Engineer: The target is a DUF4286 family protein from Chloroflexota, possibly a single domain of it. Our antibody Fv faces a site made of helices and neighboring strands.

Target sequence: MAIVQRRVFYGKVGAADELVGWANEMYALIKTHNPSISYRVMSDHQSGRTDRVVAEIEVDSLADLDSMLSSLMEDEDLNAKFGEHFGKLGNLIEYAEVEQWTIH

Starting heavy and light chains: VH: QVQLVQSGAEVKKPGASVKVSCKASGYTFKNYDINWMRQAPGQGLEWMGWILPRIKMTTYADKFQGRVTFTLDTSISTAYMELSRLRSDDTAVYYCARPTEEFFKSSPLDIWGQGTLVTVSS VL: DVVMTQSPLSLPVTLGQPASISCRSSQSRPEDYAEKALHWYLQKPGQSPQLLIYEASNRASGVPDRFSGSGSGTDFTLKISRVEAEDVGVYYCMQALGNSVTFGQGTKLEIK

In silico complex, binder last:
Amino acid sequence: MAIVQRRVFYGKVGAADELVGWANEMYALIKTHNPSISYRVMSDHQSGRTDRVVAEIEVDSLADLDSMLSSLMEDEDLNAKFGEHFGKLGNLIEYAEVEQWTIH
Amino acid sequence: QVQLVQSGAEVKKPGASVKVSCKASGYTFKNYDINWMRQAPGQGLEWMGWILPRIKMTTYADKFQGRVTFTLDTSISTAYMELSRLRSDDTAVYYCARPTEEFFKSSPLDIWGQGTLVTVSS
Amino acid sequence: DVVMTQSPLSLPVTLGQPASISCRSSQSRPEDYAEKALHWYLQKPGQSPQLLIYEASNRASGVPDRFSGSGSGTDFTLKISRVEAEDVGVYYCMQALGNSVTFGQGTKLEIK
């Protein structure tokens, strides 16, 4: 059964636009190497947490996601890009959550 | 069983460096960050920073920036902390610890190494 | 960046009596993630720290129900309903926000 991995990023004040850009960049890179996946990035539309950003990726299993990420990280240039991009995340967020949901 | 096992006690002179190892077992090493803390005798816990093995991303606490380096040997699931230009006030027990959840998923540190005493004396 | 302030720093307690430790964060954010980022540790004499309470109010596995945590925003409290001899040690609050981790100064609990 398909899985949605949902990450909730609680951004610092005023970080929403940068965090959306960051998330789109990171998940687009994953999709380039794994064309069958789908993802979406959503920002909070006036529910009281305007700097909250949600990213979802749909995969066939969590094991497939882990394998995809592992193979991406073996490429030295991609590993450096991911490290640089993840380094920016700490400046954008205060807290993060991850959820896994089964699609029926 | 999830474990972090650290290298043995060290005695160093001022100006030297020390490298403490932290060997992980019982879980997928690259998926969890490794945090480093220290505790001077009779003092509280002090966070030094962390490293994420999967992408080799590091963060150092400001106090240690420029003196501490975190490295990895993923082939043996081991993290290292090296502290340079040692001073007598670097005498402490050094701990590694892993959070409950994978990286960028905020969670508490639930697995701790046994600690490594580093003594800096002239 | 974040400073965690504990009080008291020394807590002598008679066996069987309640104890209370407070922890204040210098940072303020919406309640949901502030609580989720706040944890309590116990370091018994001669041991590594061990997780006691996670996400402000949840007991870690194997922690007796005489321990409870509460709080929101910037103010958090750990309570022990009846102190036992095995509760001796140093209690730390910790908050993990962004890319940093901050411990409180510690509260040394002793039996008087």

Analyst: Every structure and binding effect here is computed, not measured. Numbering is sequential along each chain, with no antibody scheme applied.

Engineer: Heavy N31, in CDR-H1, only grazes target D66. In the model, does heavy N31D tighten or loosen the complex?

Analyst: It loosens the modelled complex, and the mutant has no reliable pose. The swap puts a negative charge near target D66, so repulsion is a plausible cause. We keep the starting design.

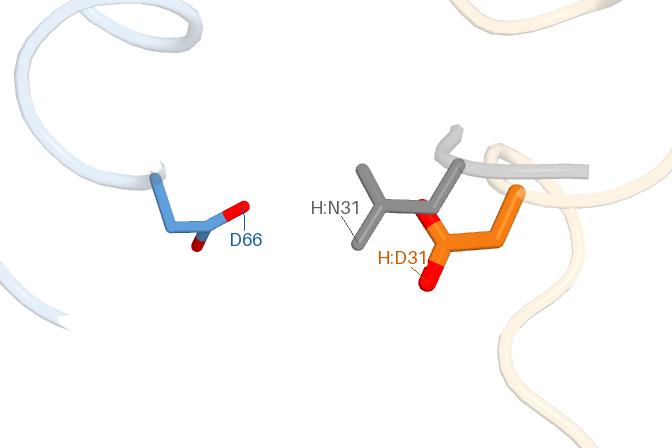
Heavy N31D, with the old side chain in gray, the new one in orange and target D66 in blue. Dashes in these pictures mark polar contacts in a single prediction; the text follows the consensus of the predictions, so the two can differ.

Engineer: Heavy S106, in CDR-H3, rests against target Y95 and hydrogen bonds to the backbone of target A96 through both its backbone and its hydroxyl. Does heavy S106R enhance predicted affinity?

Analyst: No, predicted affinity is diminished, so serine stays. The new contacts are uncertain, but arginine probably cannot fit where a small residue lies so close to the target strand.

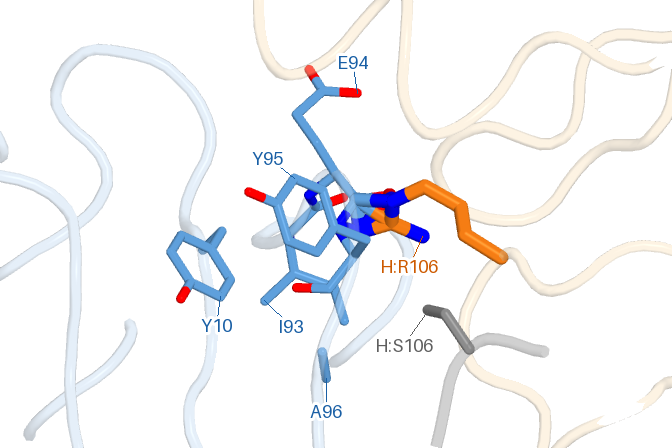
Heavy S106R beside target Y10, I93, E94, Y95 and A96.

Engineer: Light K36, in CDR-L1, forms a salt bridge with target E97 and meets target Y95 through packing and a backbone hydrogen bond. Does light K36M push predicted affinity up or down?

Analyst: Down, with no dependable placement on the target. Methionine retains a long, flexible chain but cannot pair with an acid, which suggests the charge matters. Lysine stays.

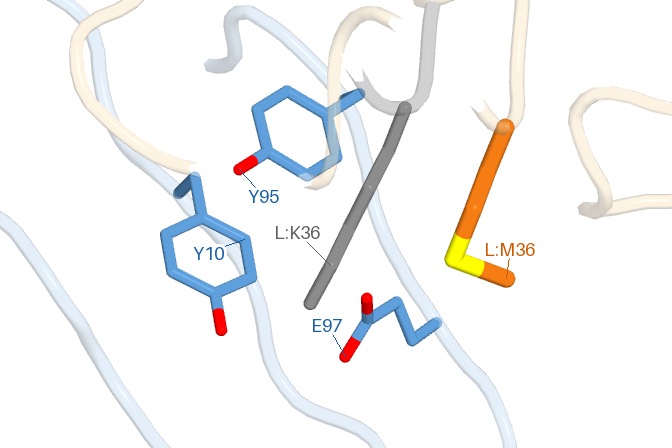
Light K36M with target Y10, Y95 and E97.

Engineer: Heavy F104, in CDR-H3, lies against target F86 and L89. Does heavy F104L tighten or loosen the modelled complex?

Analyst: It loosens it, and the binding geometry becomes uncertain. Leucine is still hydrophobic, but may lack the reach and flat face needed against target F86. We keep phenylalanine.

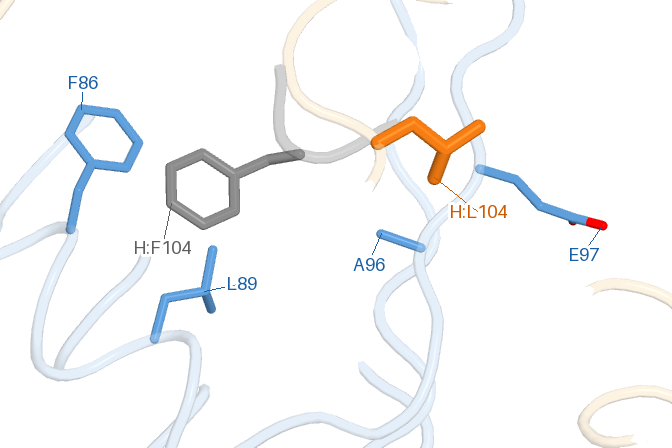
Heavy F104L laid onto the earlier design's pose, with target F86, L89, A96 and E97.

Engineer: Light R29, in CDR-L1, touches target E94. Is the light R29Y mutant expected to have enhanced affinity?

Analyst: No, diminished, and the model cannot place it confidently. A rigid aromatic ring may sit poorly beside this acidic spot, though there are no trustworthy contacts to confirm that. Arginine stays.

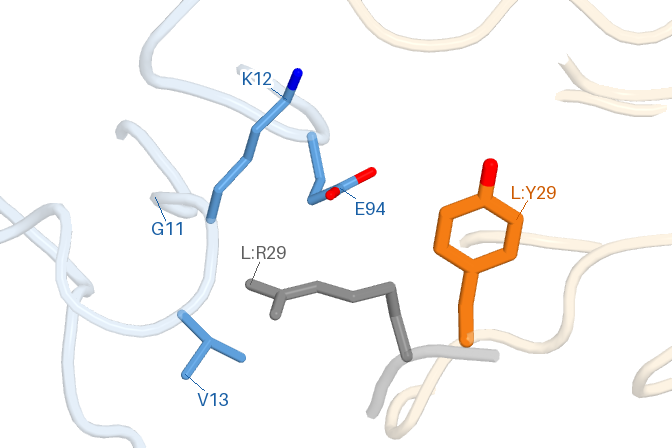
Light R29Y near target G11, K12, V13 and E94.

Engineer: Back at heavy S106, which touches target Y95 and bonds to the backbone of target A96, does heavy S106T move computed affinity up or down?

Analyst: Down, and no convincing pose emerges. Threonine retains the hydroxyl, so perhaps its extra methyl is awkward beside the strand in this particular design. Serine stays.

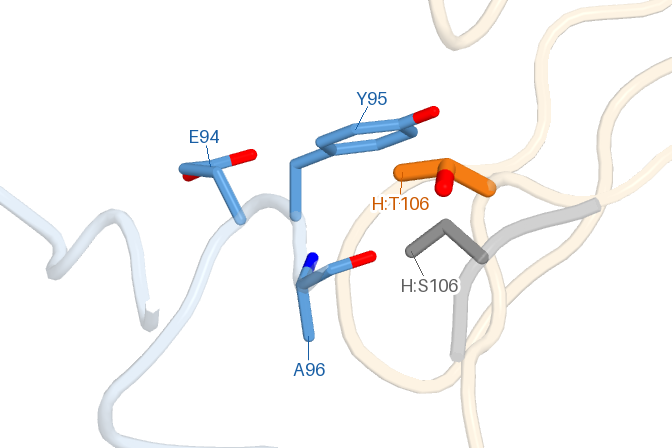
Heavy S106T laid onto the earlier design's pose, with target E94, Y95 and A96.

Engineer: Next door in CDR-H3, heavy K105 leans on target V98. Does heavy K105E make the predicted complex tighter or looser?

Analyst: Looser, with an unresolved arrangement. Glutamate offers less hydrocarbon to the valine and brings negative charge toward a strand that already carries target E94 and E97. Either could hurt. The start remains the best design so far.

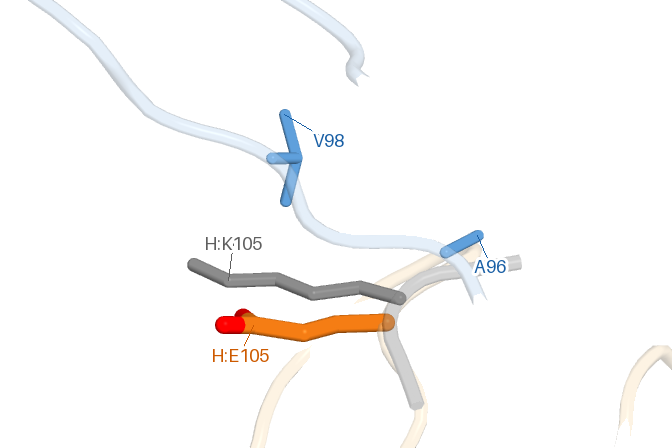
Heavy K105E with target A96 and V98.

Engineer: Light D32, in CDR-L1, sits against target R49 and forms a salt bridge with it. Does light D32F enhance affinity in the model?

Analyst: No, predicted affinity is comparable, so aspartate stays. The ring contacts target Y10 and R49 without the salt bridge. Light R29 and L97 also lose touch with target E94, and light K36 loses its backbone hydrogen bond to target Y95. The new packing may roughly offset those losses.

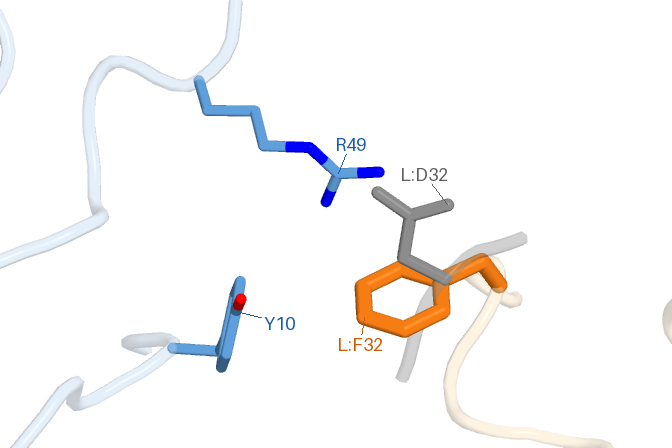
Light D32F beside target Y10 and R49.

Engineer: Heavy M57, in CDR-H2, covers target F86 and G87 on a helix. Does heavy M57L push predicted affinity up or down?

Analyst: Up, making this the best design so far. Leucine touches the same residues, so the contacts alone don't explain the gain. Its compact, less flexible side chain may settle more readily on the shallow surface at the glycine.

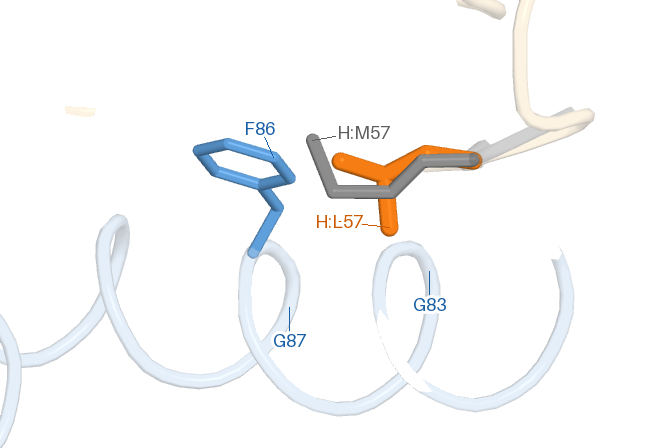
Heavy M57L with target G83, F86 and G87.

Engineer: With heavy L57 carried forward, light Y33 in CDR-L1 nestles against target Y10, E94 and Y95, and hydrogen bonds to that glutamate. Does light Y33N tighten or loosen the modelled complex?

Analyst: It loosens it greatly, leaving no credible pose. Asparagine is probably too short and polar to replace a ring spanning the target's tyrosines. We keep light Y33.

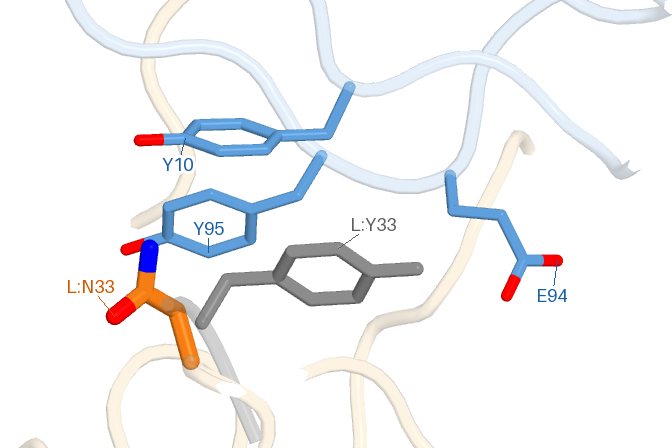
Light Y33N laid onto the earlier design's pose, with target Y10, E94 and Y95.

Engineer: Heavy I55, in CDR-H2, contacts target M73, F82, G83 and F86. Does heavy I55W show enhanced predicted affinity over the best design so far?

Analyst: Yes, enhanced, and the swap carries forward. Tryptophan retains those contacts and adds hydrogen bonding to target N79, including its backbone. Elsewhere, heavy F103 gains contact with target F86, and heavy F104 with target R7. Heavy R54 loses its backbone hydrogen bond to target N79, and light R29 loses its packing and salt bridge with target E94. The indole likely suits a broad hydrophobic patch with a polar rim.

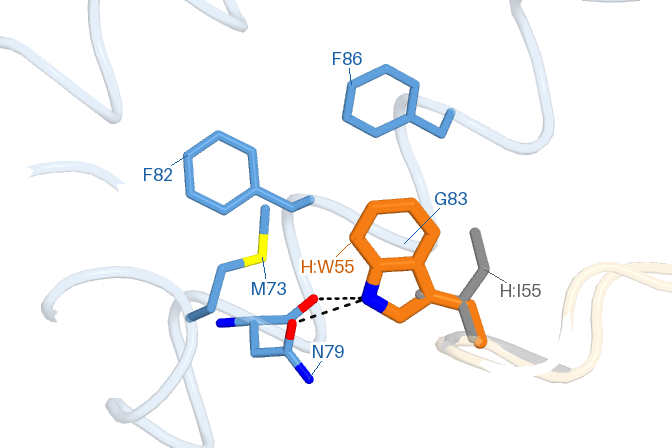
Heavy I55W, the old binder laid onto the new pose, with target M73, N79, F82, G83 and F86.

Engineer: Light G98, in CDR-L3, hydrogen bonds backbone to backbone with target E94. Does light G98A send computed affinity up or down?

Analyst: Up, so alanine joins the best design so far. The backbone bond persists, and alanine now touches target I93. Light R29 regains its salt bridge with target E94, while light Y33 and L97 stop packing against that glutamate. The methyl probably fills a small hydrophobic gap and may also steady the loop.

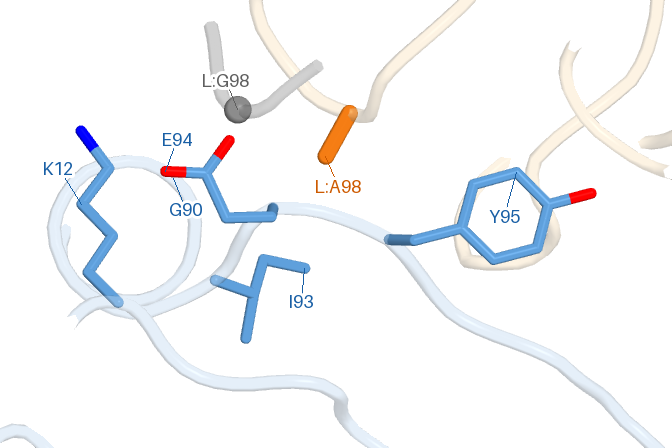
Light G98A with target K12, G90, I93, E94 and Y95.

Engineer: In this design, heavy S106 still meets target Y95 and the backbone of target A96. Does heavy S106T tighten or loosen the complex here?

Analyst: Neither; modelled binding is about the same, and serine stays. Threonine reproduces the packing and hydrogen bonds. Since this swap hurts the starting design, its cost seems to depend on context, and better support elsewhere may let the interface tolerate the methyl.

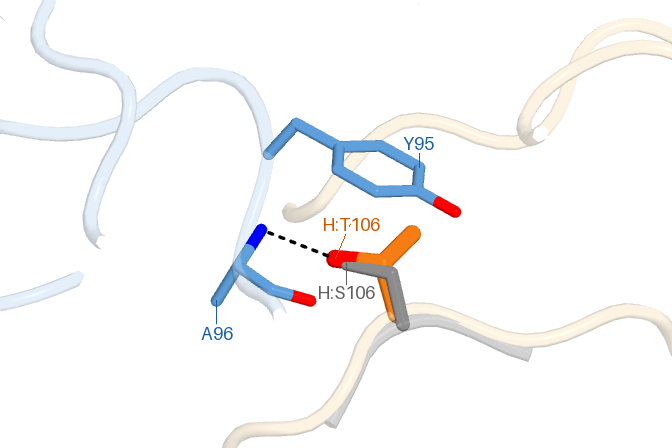
Heavy S106T beside target Y95 and A96.

Engineer: Light R29 now has its salt bridge to target E94. Does light R29I enhance predicted affinity?

Analyst: No, it is comparable, and we keep arginine. Isoleucine makes no persistent contact with the target, so the bridge appears dispensable here. The penalty for tyrosine may therefore reflect its ring, or the starting design's greater sensitivity.

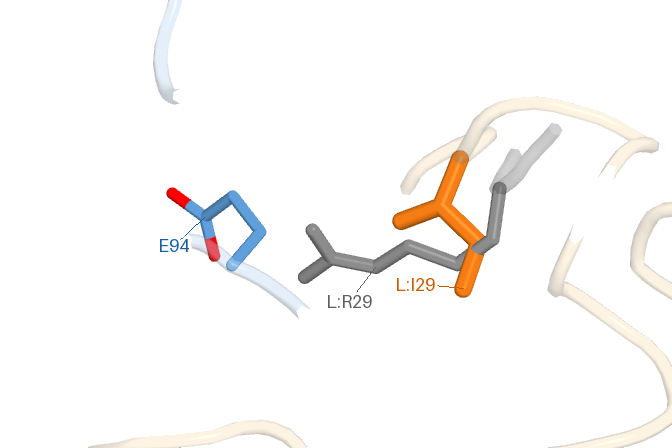
Light R29I with target E94.

Engineer: Heavy L57 rests on target F86 and G87. Which way does heavy L57Y push expected affinity?

Analyst: Down, so leucine stays. Tyrosine touches the same residues, which leaves the drop unexplained by contacts. A larger, flat side chain may fit this stretch of helix less comfortably.

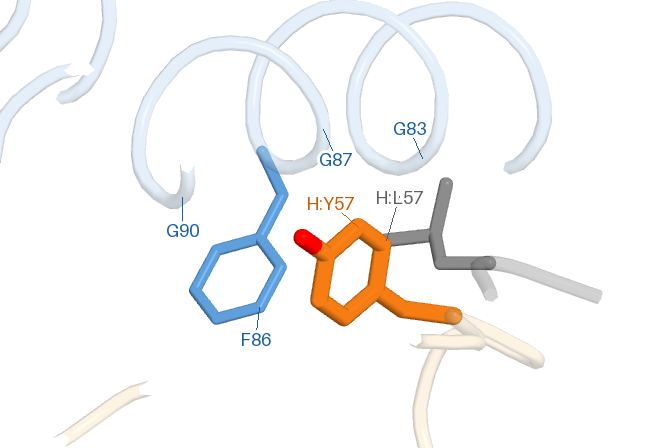
Heavy L57Y with target G83, F86, G87 and G90.

Engineer: From that same leucine against target F86 and G87, does heavy L57W tighten or loosen the modelled complex?

Analyst: It loosens it greatly, and we keep leucine. Tryptophan leaves target G87 and lies against target M73, F82, G83 and F86, while heavy R54 loses contact with target M73. Heavy W55 occupies that patch in the best design so far, so the extra bulk probably disturbs how the loop sits.

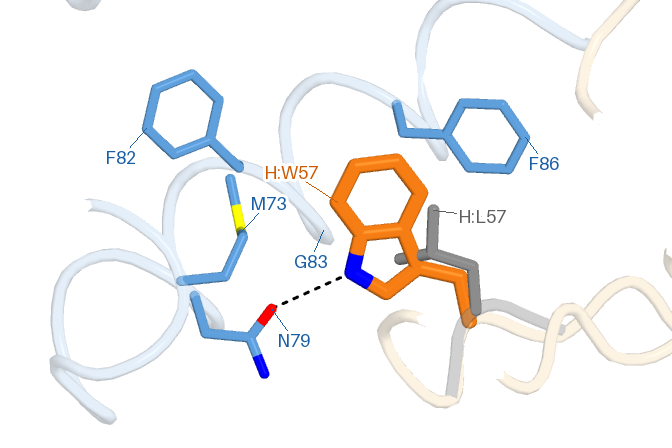
Heavy L57W, the old binder laid onto the new pose, with target M73, N79, F82, G83 and F86.

Engineer: Which design ranks best overall?

Analyst: The one combining heavy M57L, heavy I55W and light G98A, which is predicted to bind far better than the start and has a confidently modelled interface.

Its sequences: VH: QVQLVQSGAEVKKPGASVKVSCKASGYTFKNYDINWMRQAPGQGLEWMGWILPRWKLTTYADKFQGRVTFTLDTSISTAYMELSRLRSDDTAVYYCARPTEEFFKSSPLDIWGQGTLVTVSS VL: DVVMTQSPLSLPVTLGQPASISCRSSQSRPEDYAEKALHWYLQKPGQSPQLLIYEASNRASGVPDRFSGSGSGTDFTLKISRVEAEDVGVYYCMQALANSVTFGQGTKLEIK

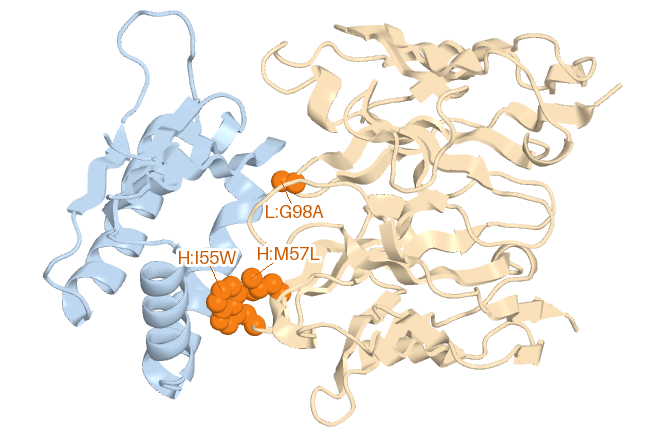
The whole final complex, with the target in pale blue, the binder in pale orange and side chains that differ from the start as orange spheres.

Engineer: What does this target want from a binder?

Analyst: On the helices, the predictions favor hydrophobic side chains sized to their spots: tryptophan at heavy 55 over target M73, F82 and F86, compact leucine at heavy 57 beside target G87, and phenylalanine at heavy 104 against target F86.

Along the strands, they favor small residues that pair backbones, with serine at heavy 106 facing target A96, and alanine at light 98 facing target E94 while touching target I93. They also favor tyrosine at light 33 against target Y10 and Y95, and lysines at light 36 and heavy 105 beside target E97 and V98. Light 29 and 32 allow some latitude.

The predictions argue against aromatics at heavy 57, arginine at heavy 106, tyrosine at light 29, acids at heavy 31 or 105, and giving up the charge at light 36 or the rings at heavy 104 and, especially, light 33.